The target was a bacterial calcineurin-like phosphoesterase domain-containing protein.

Target sequence: MRVFAISDLHLDYAANREWLQQLPLHEYNDDVLILAGDVSDRLSLLEDAFRTLTKRFSAVLFVPGNHDLWINREHMRDSFGKLEAVHSAMREFGVRMDIFCQGDLAIVPLQGWYDYSFGAADDYLRAAWADYRNCRWPGYDETALTKFFTDQNPASSSSALRDARRIISFSHFLPRIDLMPDRIPDKHRKIYPVLGTTMLESQLRQLGSSVHVYGHSHVNRQVTIDGVNYVNNAFGYPSEAHFTRRQLVQVY

Starting minibinder: SLYQEMRKLYQYLAFMLQIFGKYNEESKEYVDEMNELAAQDLTDEEIEEVFKLIKEVLDKFFGN

Modelled complex:
Amino acid sequence: MRVFAISDLHLDYAANREWLQQLPLHEYNDDVLILAGDVSDRLSLLEDAFRTLTKRFSAVLFVPGNHDLWINREHMRDSFGKLEAVHSAMREFGVRMDIFCQGDLAIVPLQGWYDYSFGAADDYLRAAWADYRNCRWPGYDETALTKFFTDQNPASSSSALRDARRIISFSHFLPRIDLMPDRIPDKHRKIYPVLGTTMLESQLRQLGSSVHVYGHSHVNRQVTIDGVNYVNNAFGYPSEAHFTRRQLVQVY
Amino acid sequence: SLYQEMRKLYQYLAFMLQIFGKYNEESKEYVDEMNELAAQDLTDEEIEEVFKLIKEVLDKFFGN
Repeated sequence: MRVFAISDLHLDYAANREWLQQLPLHEYNDDVLILAGDVSDRLSLLEDAFRTLTKRFSAVLFVPGNHDLWINREHMRDSFGKLEAVHSAMREFGVRMDIFCQGDLAIVPLQGWYDYSFGAADDYLRAAWADYRNCRWPGYDETALTKFFTDQNPASSSSALRDARRIISFSHFLPRIDLMPDRIPDKHRKIYPVLGTTMLESQLRQLGSSVHVYGHSHVNRQVTIDGVNYVNNAFGYPSEAHFTRRQLVQVY
Repeated sequence: SLYQEMRKLYQYLAFMLQIFGKYNEESKEYVDEMNELAAQDLTDEEIEEVFKLIKEVLDKFFGN
């Protein structure tokens, strides 16, 4: 059994859908897929992805990204309704967001958002960042929303983890900001506040993860920091096609 | 490697252009030109010049 990872499929683009449809039907039948969010802002495309991937992999593990929770293309009252629709689609196709265990391996999905632990959002970001327009979270600011998501994550004391000797965790959002390249000029770090939360770093460390898969930033890399191997394998937008391998990465 | 850092910075530029609605005919020319450069066997000195070019493009589209 192998474990593969990918994120940020953005199936709103035809080229990205074509890639998905070309995945081998039989090559991955005994393998697990980590799908680390941002499949599509359209529920029908998310369902198509779940249908396609569950025919190919023995298990598909998923957490929602920010685009998966946009309501601007759906007839939804708010993003909590979209979240329920996403969970319903997951149940329909057998896509999982619980702890996956096989042998001494555990794979732990971590939900998140961004709480400005990476910096304050300025006026430019507030005007330009699409989540502020395309999500609606009544009664929740970003700090409260981050807590809402991270409180649902499994505790390290979970009985499902008792026999685990290897722990892989994954999230859509960044657990630490130093995963971003050092050479980005300070004045061009405007998106950092919406990239994730230090709460995810705390949770993955308490779990004892040796590997953490993430997405969101589209800056693909693999780096080990204090015993954790962090992996970003975003598919990305067609404008990024020259910089992504456009393939699954094996993490187990 | 220095080459891999260049590619990450270029991924960041392309992402920024896309998410802020600035991926257009003009900026696409810069992205395509830099991708052609990134496909070459560059010296470390040439890579440092590409870093400067990426910063200049970021300044052009996101500067004050």

All structures and changes in binding described here came from computation, not measurement.

With Phe15Trp, the predicted affinity of the binder for the target rose. On the binder's first helix, Phe15 had lain against the target's Ile191, Ser217, His218 and Tyr237. Tryptophan gave up Tyr237, kept the others and reached His216, Val219 and Glu240, suggesting that the larger ring filled the space among these loops better. This mutant became the parent sequence.

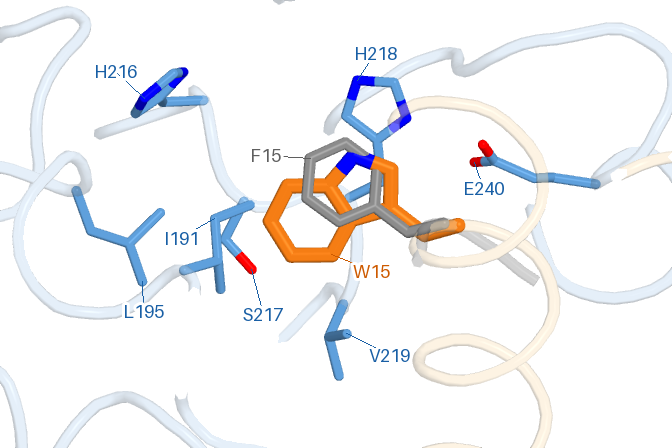
Phe15Trp by target Ile191 and His216 to Val219, with the old side chain gray, the new one orange and target residues blue. These views use one predicted model apiece and draw its polar contacts as dashes; the text goes by what most predictions agree on, which may be fewer bonds.

With Ala14Tyr/Asn35Tyr introduced, modelled affinity fell, and the swaps were dropped. Both tyrosines met the target's Phe243, but the hydrogen bond from Asn35, on the second helix, to target His242 was lost. Either that loss or crowding by the new rings could have been responsible.

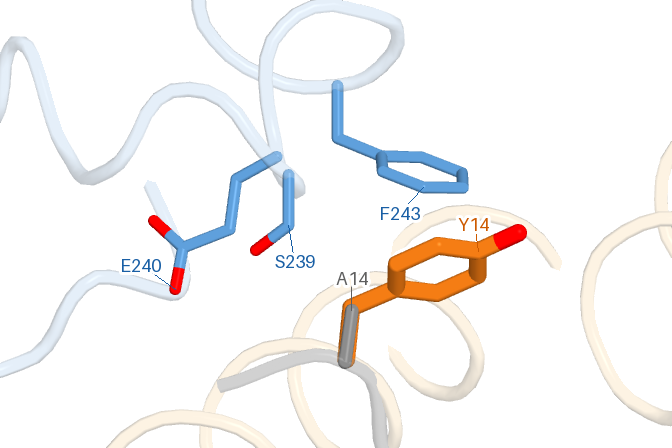
Ala14Tyr beside target Ser239, Glu240 and Phe243.

The Ile19Ala/Lys55Glu mutant was expected to bind on par with the parent sequence and was not kept. On the third helix, Glu55 replaced a like-charge pairing with a salt bridge to the target's Lys187, while Ala19 surrendered contacts with target Ile191 and Tyr237. The gain and loss may have cancelled.

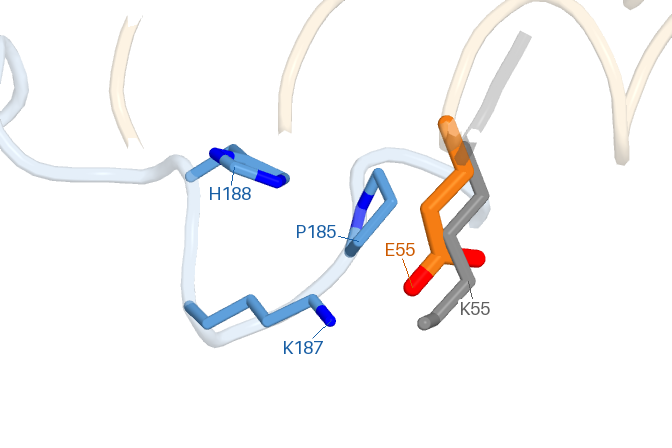
Lys55Glu near target Pro185, Lys187 and His188.

With Phe51Met, computed affinity stayed about where it was, and the parent sequence stood. Methionine rested against the target's Arg183 as phenylalanine had, so an aromatic ring seemed unnecessary at this third-helix position.

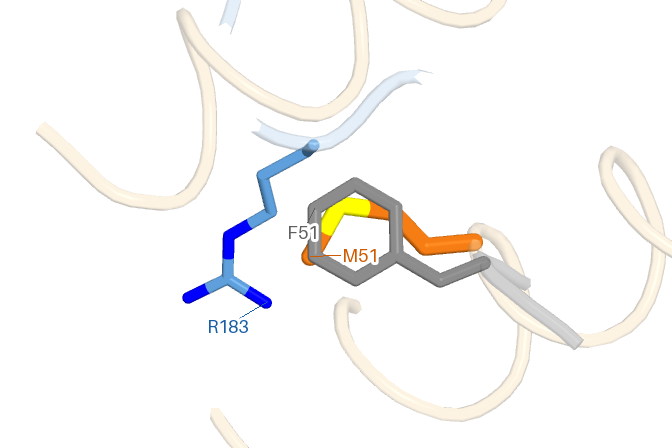
Phe51Met next to target Arg183.

Once Tyr12Ile was introduced, predicted affinity fell sharply. Tyr12, on the first helix, had nestled among the target's Met180, Ile184, Ile191 and Val219 and hydrogen-bonded to the backbone of His188. Isoleucine preserved much of the nonpolar contact but missed Ile191 and could not form the bond. The site apparently suited a long ring with a polar tip, and tyrosine was retained.

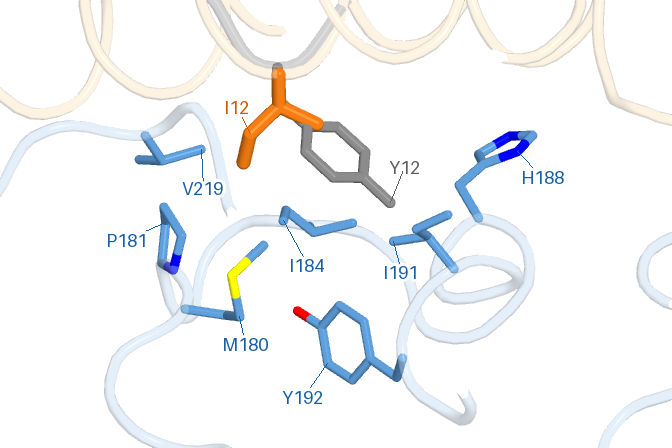
Tyr12Ile among target Met180, Ile184, His188, Ile191 and Val219.

The Trp15Phe/Gln18Glu mutant was predicted to bind more weakly than the parent sequence and was set aside. Glu18 maintained glutamine's hydrogen bonds to the target's Tyr13 and Ser239, whereas Phe15 lost Ile191, His216, Val219 and Glu240 while regaining Tyr237. Reversal of the earlier tryptophan swap was the likelier cause, although the new charge was not tested alone.

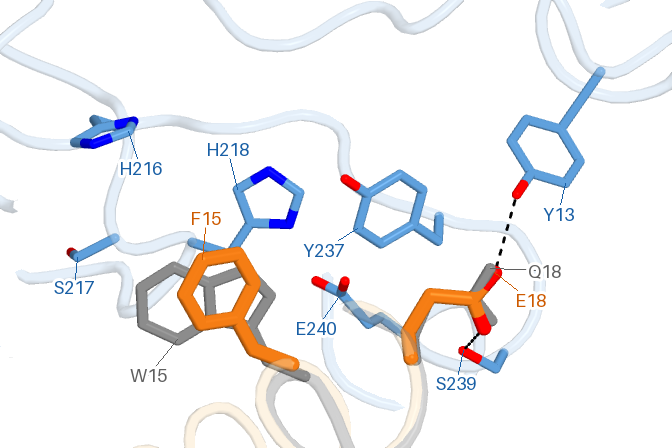
Trp15Phe/Gln18Glu with target Tyr13, Ser217, His218, Tyr237 and Ser239.

With Lys8Glu/Asn35Gly, the binder's modelled affinity increased. Lys8, on the first helix, had held a positive charge close to the target's Arg221, and glutamate formed a salt bridge there while still touching Pro181 and Val219. Gly35 lost the hydrogen bond to target His242. Charge complementarity was the more plausible source of the gain, but neither swap was isolated, and both entered the parent sequence.

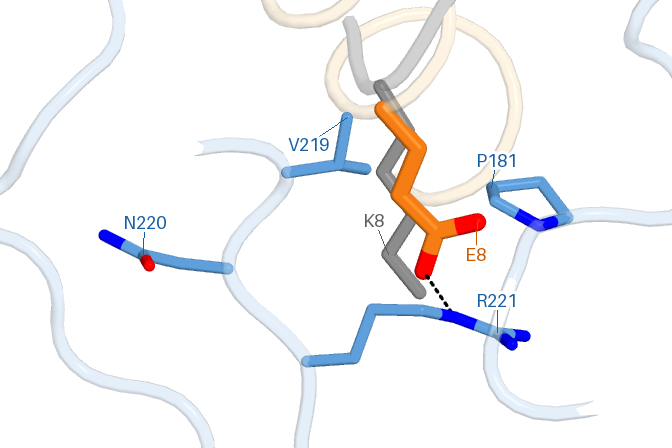
Lys8Glu beside target Pro181, Val219 and Arg221.

With Tyr12Met/Met34Tyr introduced, computed affinity dropped steeply, and the pair was discarded. The mutant could not be placed reliably on the target, so its contacts offered no explanation. Methionine lacked the ring and hydroxyl that Tyr12 had used, and tyrosine added bulk on the second helix where Met34 had only grazed target Phe243. Either might have done the damage.

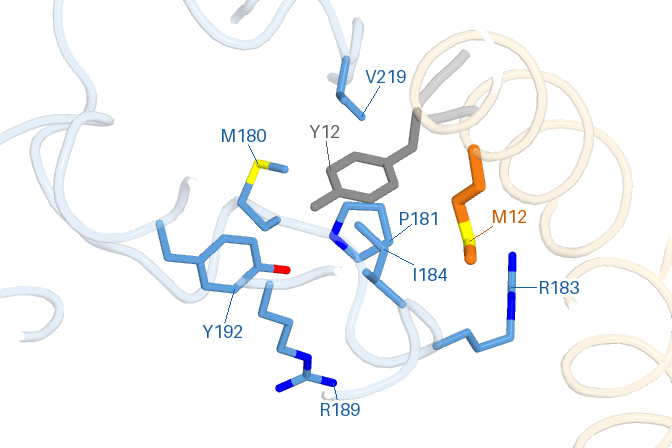
Tyr12Met with target Met180, Ile184, Tyr192 and Val219.

The Gln18Phe mutant was expected to bind far more weakly than the parent sequence, which stayed in place. Gln18, on the first helix, had hydrogen-bonded to the target's Tyr13 and Ser239 and leaned on Tyr237. No dependable binding arrangement emerged with phenylalanine, perhaps because a bulky nonpolar ring could not satisfy those hydroxyl groups.

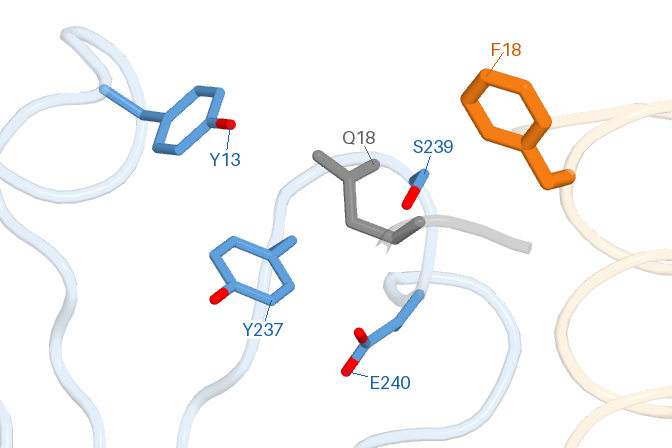
Gln18Phe, overlaid on the earlier design's pose, near target Tyr13, Tyr237 and Ser239.

With Met34Tyr/Asn64Tyr, predicted affinity fell a long way, and neither swap was kept. The binder shifted, with Tyr34 meeting the target's Asp12, Trp70 and Arg73, and binder contacts from Ile19 to Tyr237, Tyr23 to Ser239 and Asp32 to His242 disappeared. The binder's terminal residue 64 had no lasting contact in either form. Suspicion therefore fell on Tyr34, common to two large losses but never tried alone.

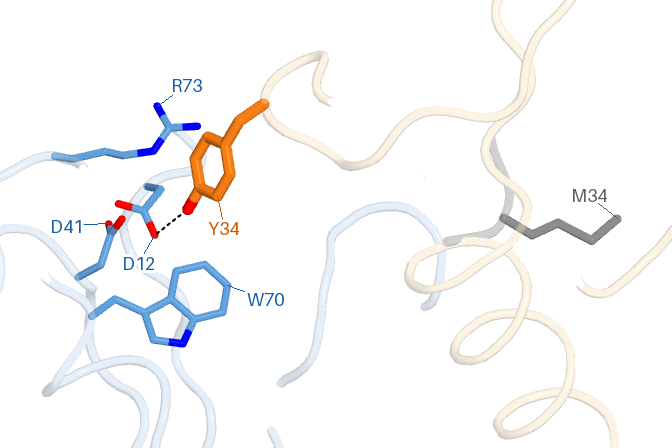
Met34Tyr, with the old binder overlaid on the new pose, near target Asp12, Trp70 and Arg73.

When Trp15Leu/Asn64Glu was introduced, modelled affinity declined, leaving the parent sequence unchanged. Leucine still touched the target's Ser217 and His218 but no longer reached Leu195, His216 or Val219. Since Glu64 found no stable partner, the result again pointed to a preference for a large ring at binder position 15.

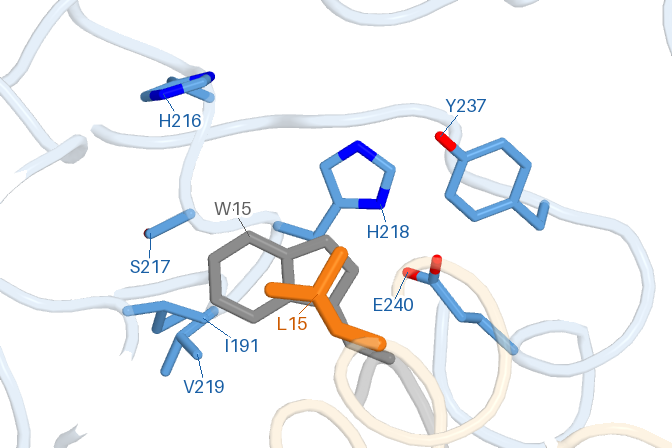
Trp15Leu by target Ile191 and His216 to Val219.

The Arg7Ile/Tyr10Ala mutant was predicted to bind more strongly than the parent sequence and replaced it. Both first-helix positions touched the target's Phe243 before and after. Nearby, binder Gln11 gained hydrogen bonds to target Glu240 and the His218 backbone while losing contact with Val219. Smaller nonpolar side chains may have let the helix settle better, though their separate contributions were unknown.

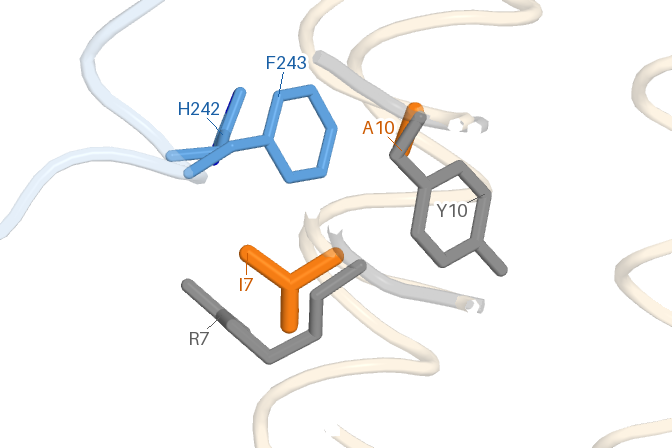
Arg7Ile/Tyr10Ala beside target His242 and Phe243.

With Val31Leu, computed affinity remained much the same. Val31, on the second helix, had sat against the target's Phe243, whereas leucine only brushed Ser239, His242 and Phe243. Target Ser239 exchanged its hydrogen bond with binder Gln18 for one with the Ala14 backbone, possibly an even trade. Valine stayed.

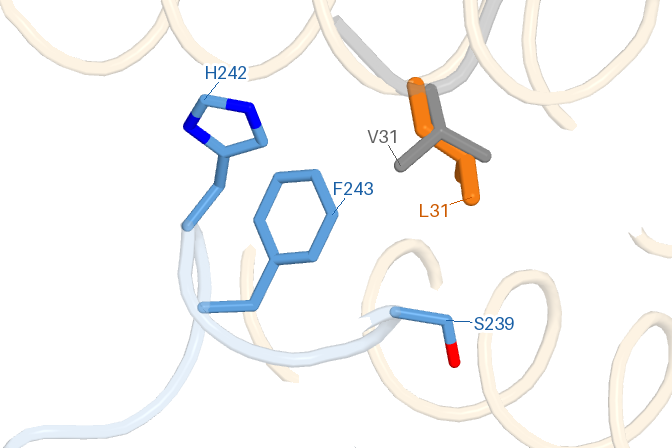
Val31Leu near target Ser239, His242 and Phe243.

With Glu48Arg introduced, predicted affinity held steady, and the swap was not adopted. Glu48, on the third helix, had formed a salt bridge with the target's Arg183, and arginine made no persistent contact. The bridge seemed dispensable, perhaps because binder Glu5 also paired with Arg183.

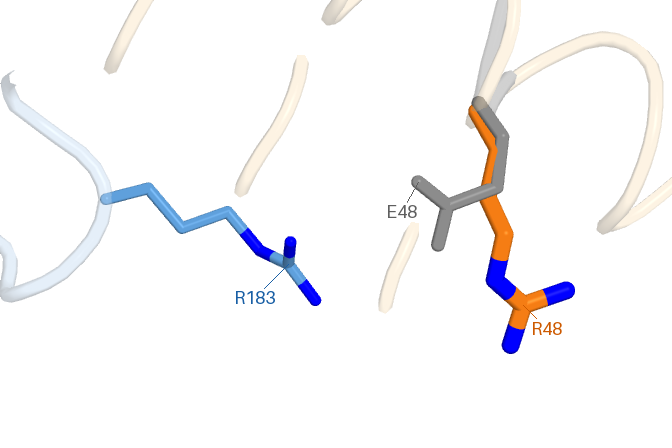
Glu48Arg with target Arg183.

The Val31His/Asp59Gln mutant was expected to bind much more weakly than the parent sequence and went no further. Val31 had touched the target's Phe243, while Asp59, on the third helix, had made a salt bridge to Lys187 and a hydrogen bond to His188. Neither replacement engaged the target consistently, and the binder moved, parting its Gln11 and Ala14 from target Glu240. Either swap, or both, could have unseated it.

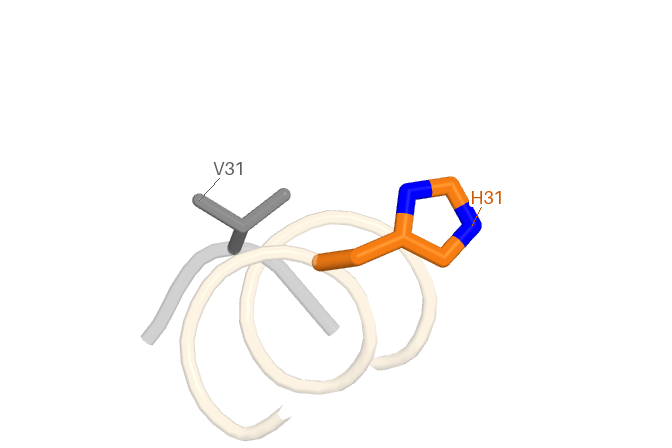
Val31His, with the old binder overlaid on the new pose and no target residue close enough to draw.

With Glu5Arg/Phe20Ile, modelled affinity stayed roughly level, and the parent sequence was retained. On the first helix, Arg5 turned a salt bridge with the target's Arg183 into a like-charge encounter. Ile20 merely skimmed target Tyr124 and Ala128, where phenylalanine had lain against these, Leu125 and Ile191. The contacts did not explain why such losses were tolerated.

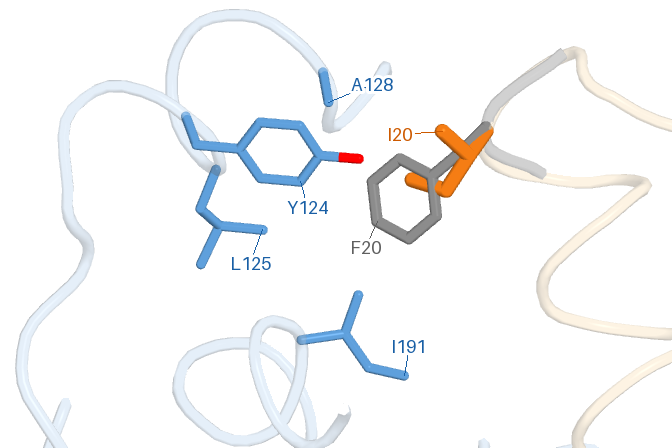
Phe20Ile by target Tyr124, Leu125, Ala128 and Ile191.

The best design of the series carried Arg7Ile/Lys8Glu/Tyr10Ala/Phe15Trp/Asn35Gly. It was predicted to bind far better than the starting minibinder, through a confidently modelled interface.

Final sequence: SLYQEMIELAQYLAWMLQIFGKYNEESKEYVDEMGELAAQDLTDEEIEEVFKLIKEVLDKFFGN

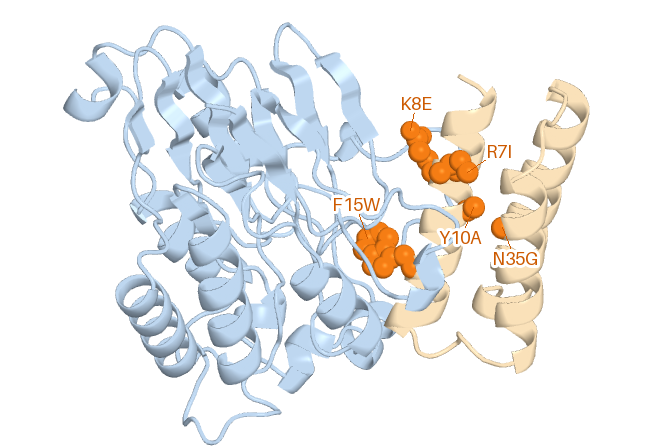
The whole final complex, with the target pale blue, the binder pale orange and the side chains that differ from the start as orange spheres.

The predictions favored an interface carried by the binder's first helix. Position 12 did best as tyrosine, combining nonpolar contact with a hydrogen bond to the target's His188 backbone. Position 15 preferred tryptophan against the target's Ser217 to Val219 loop, and position 18 suited a polar partner for target Tyr13 and Ser239. Binder Gln11, though never varied, supplied further hydrogen bonds. In paired swaps, the predictions also favored glutamate at position 8, opposite target Arg221, together with glycine at 35, and modest nonpolar side chains at 7 and 10 beside target Phe243.

Binder positions 48 and 51, near target Arg183, tolerated the changes tried. The predictions argued against replacing Tyr12 with an aliphatic residue, shrinking Trp15 or putting a nonpolar ring at 18. With less certainty about the individual swaps, they also disfavored tyrosine or histidine at the positions flanking target Phe243 (14, 31, 34 and 35) and loss of the binder's Asp59 opposite target Lys187.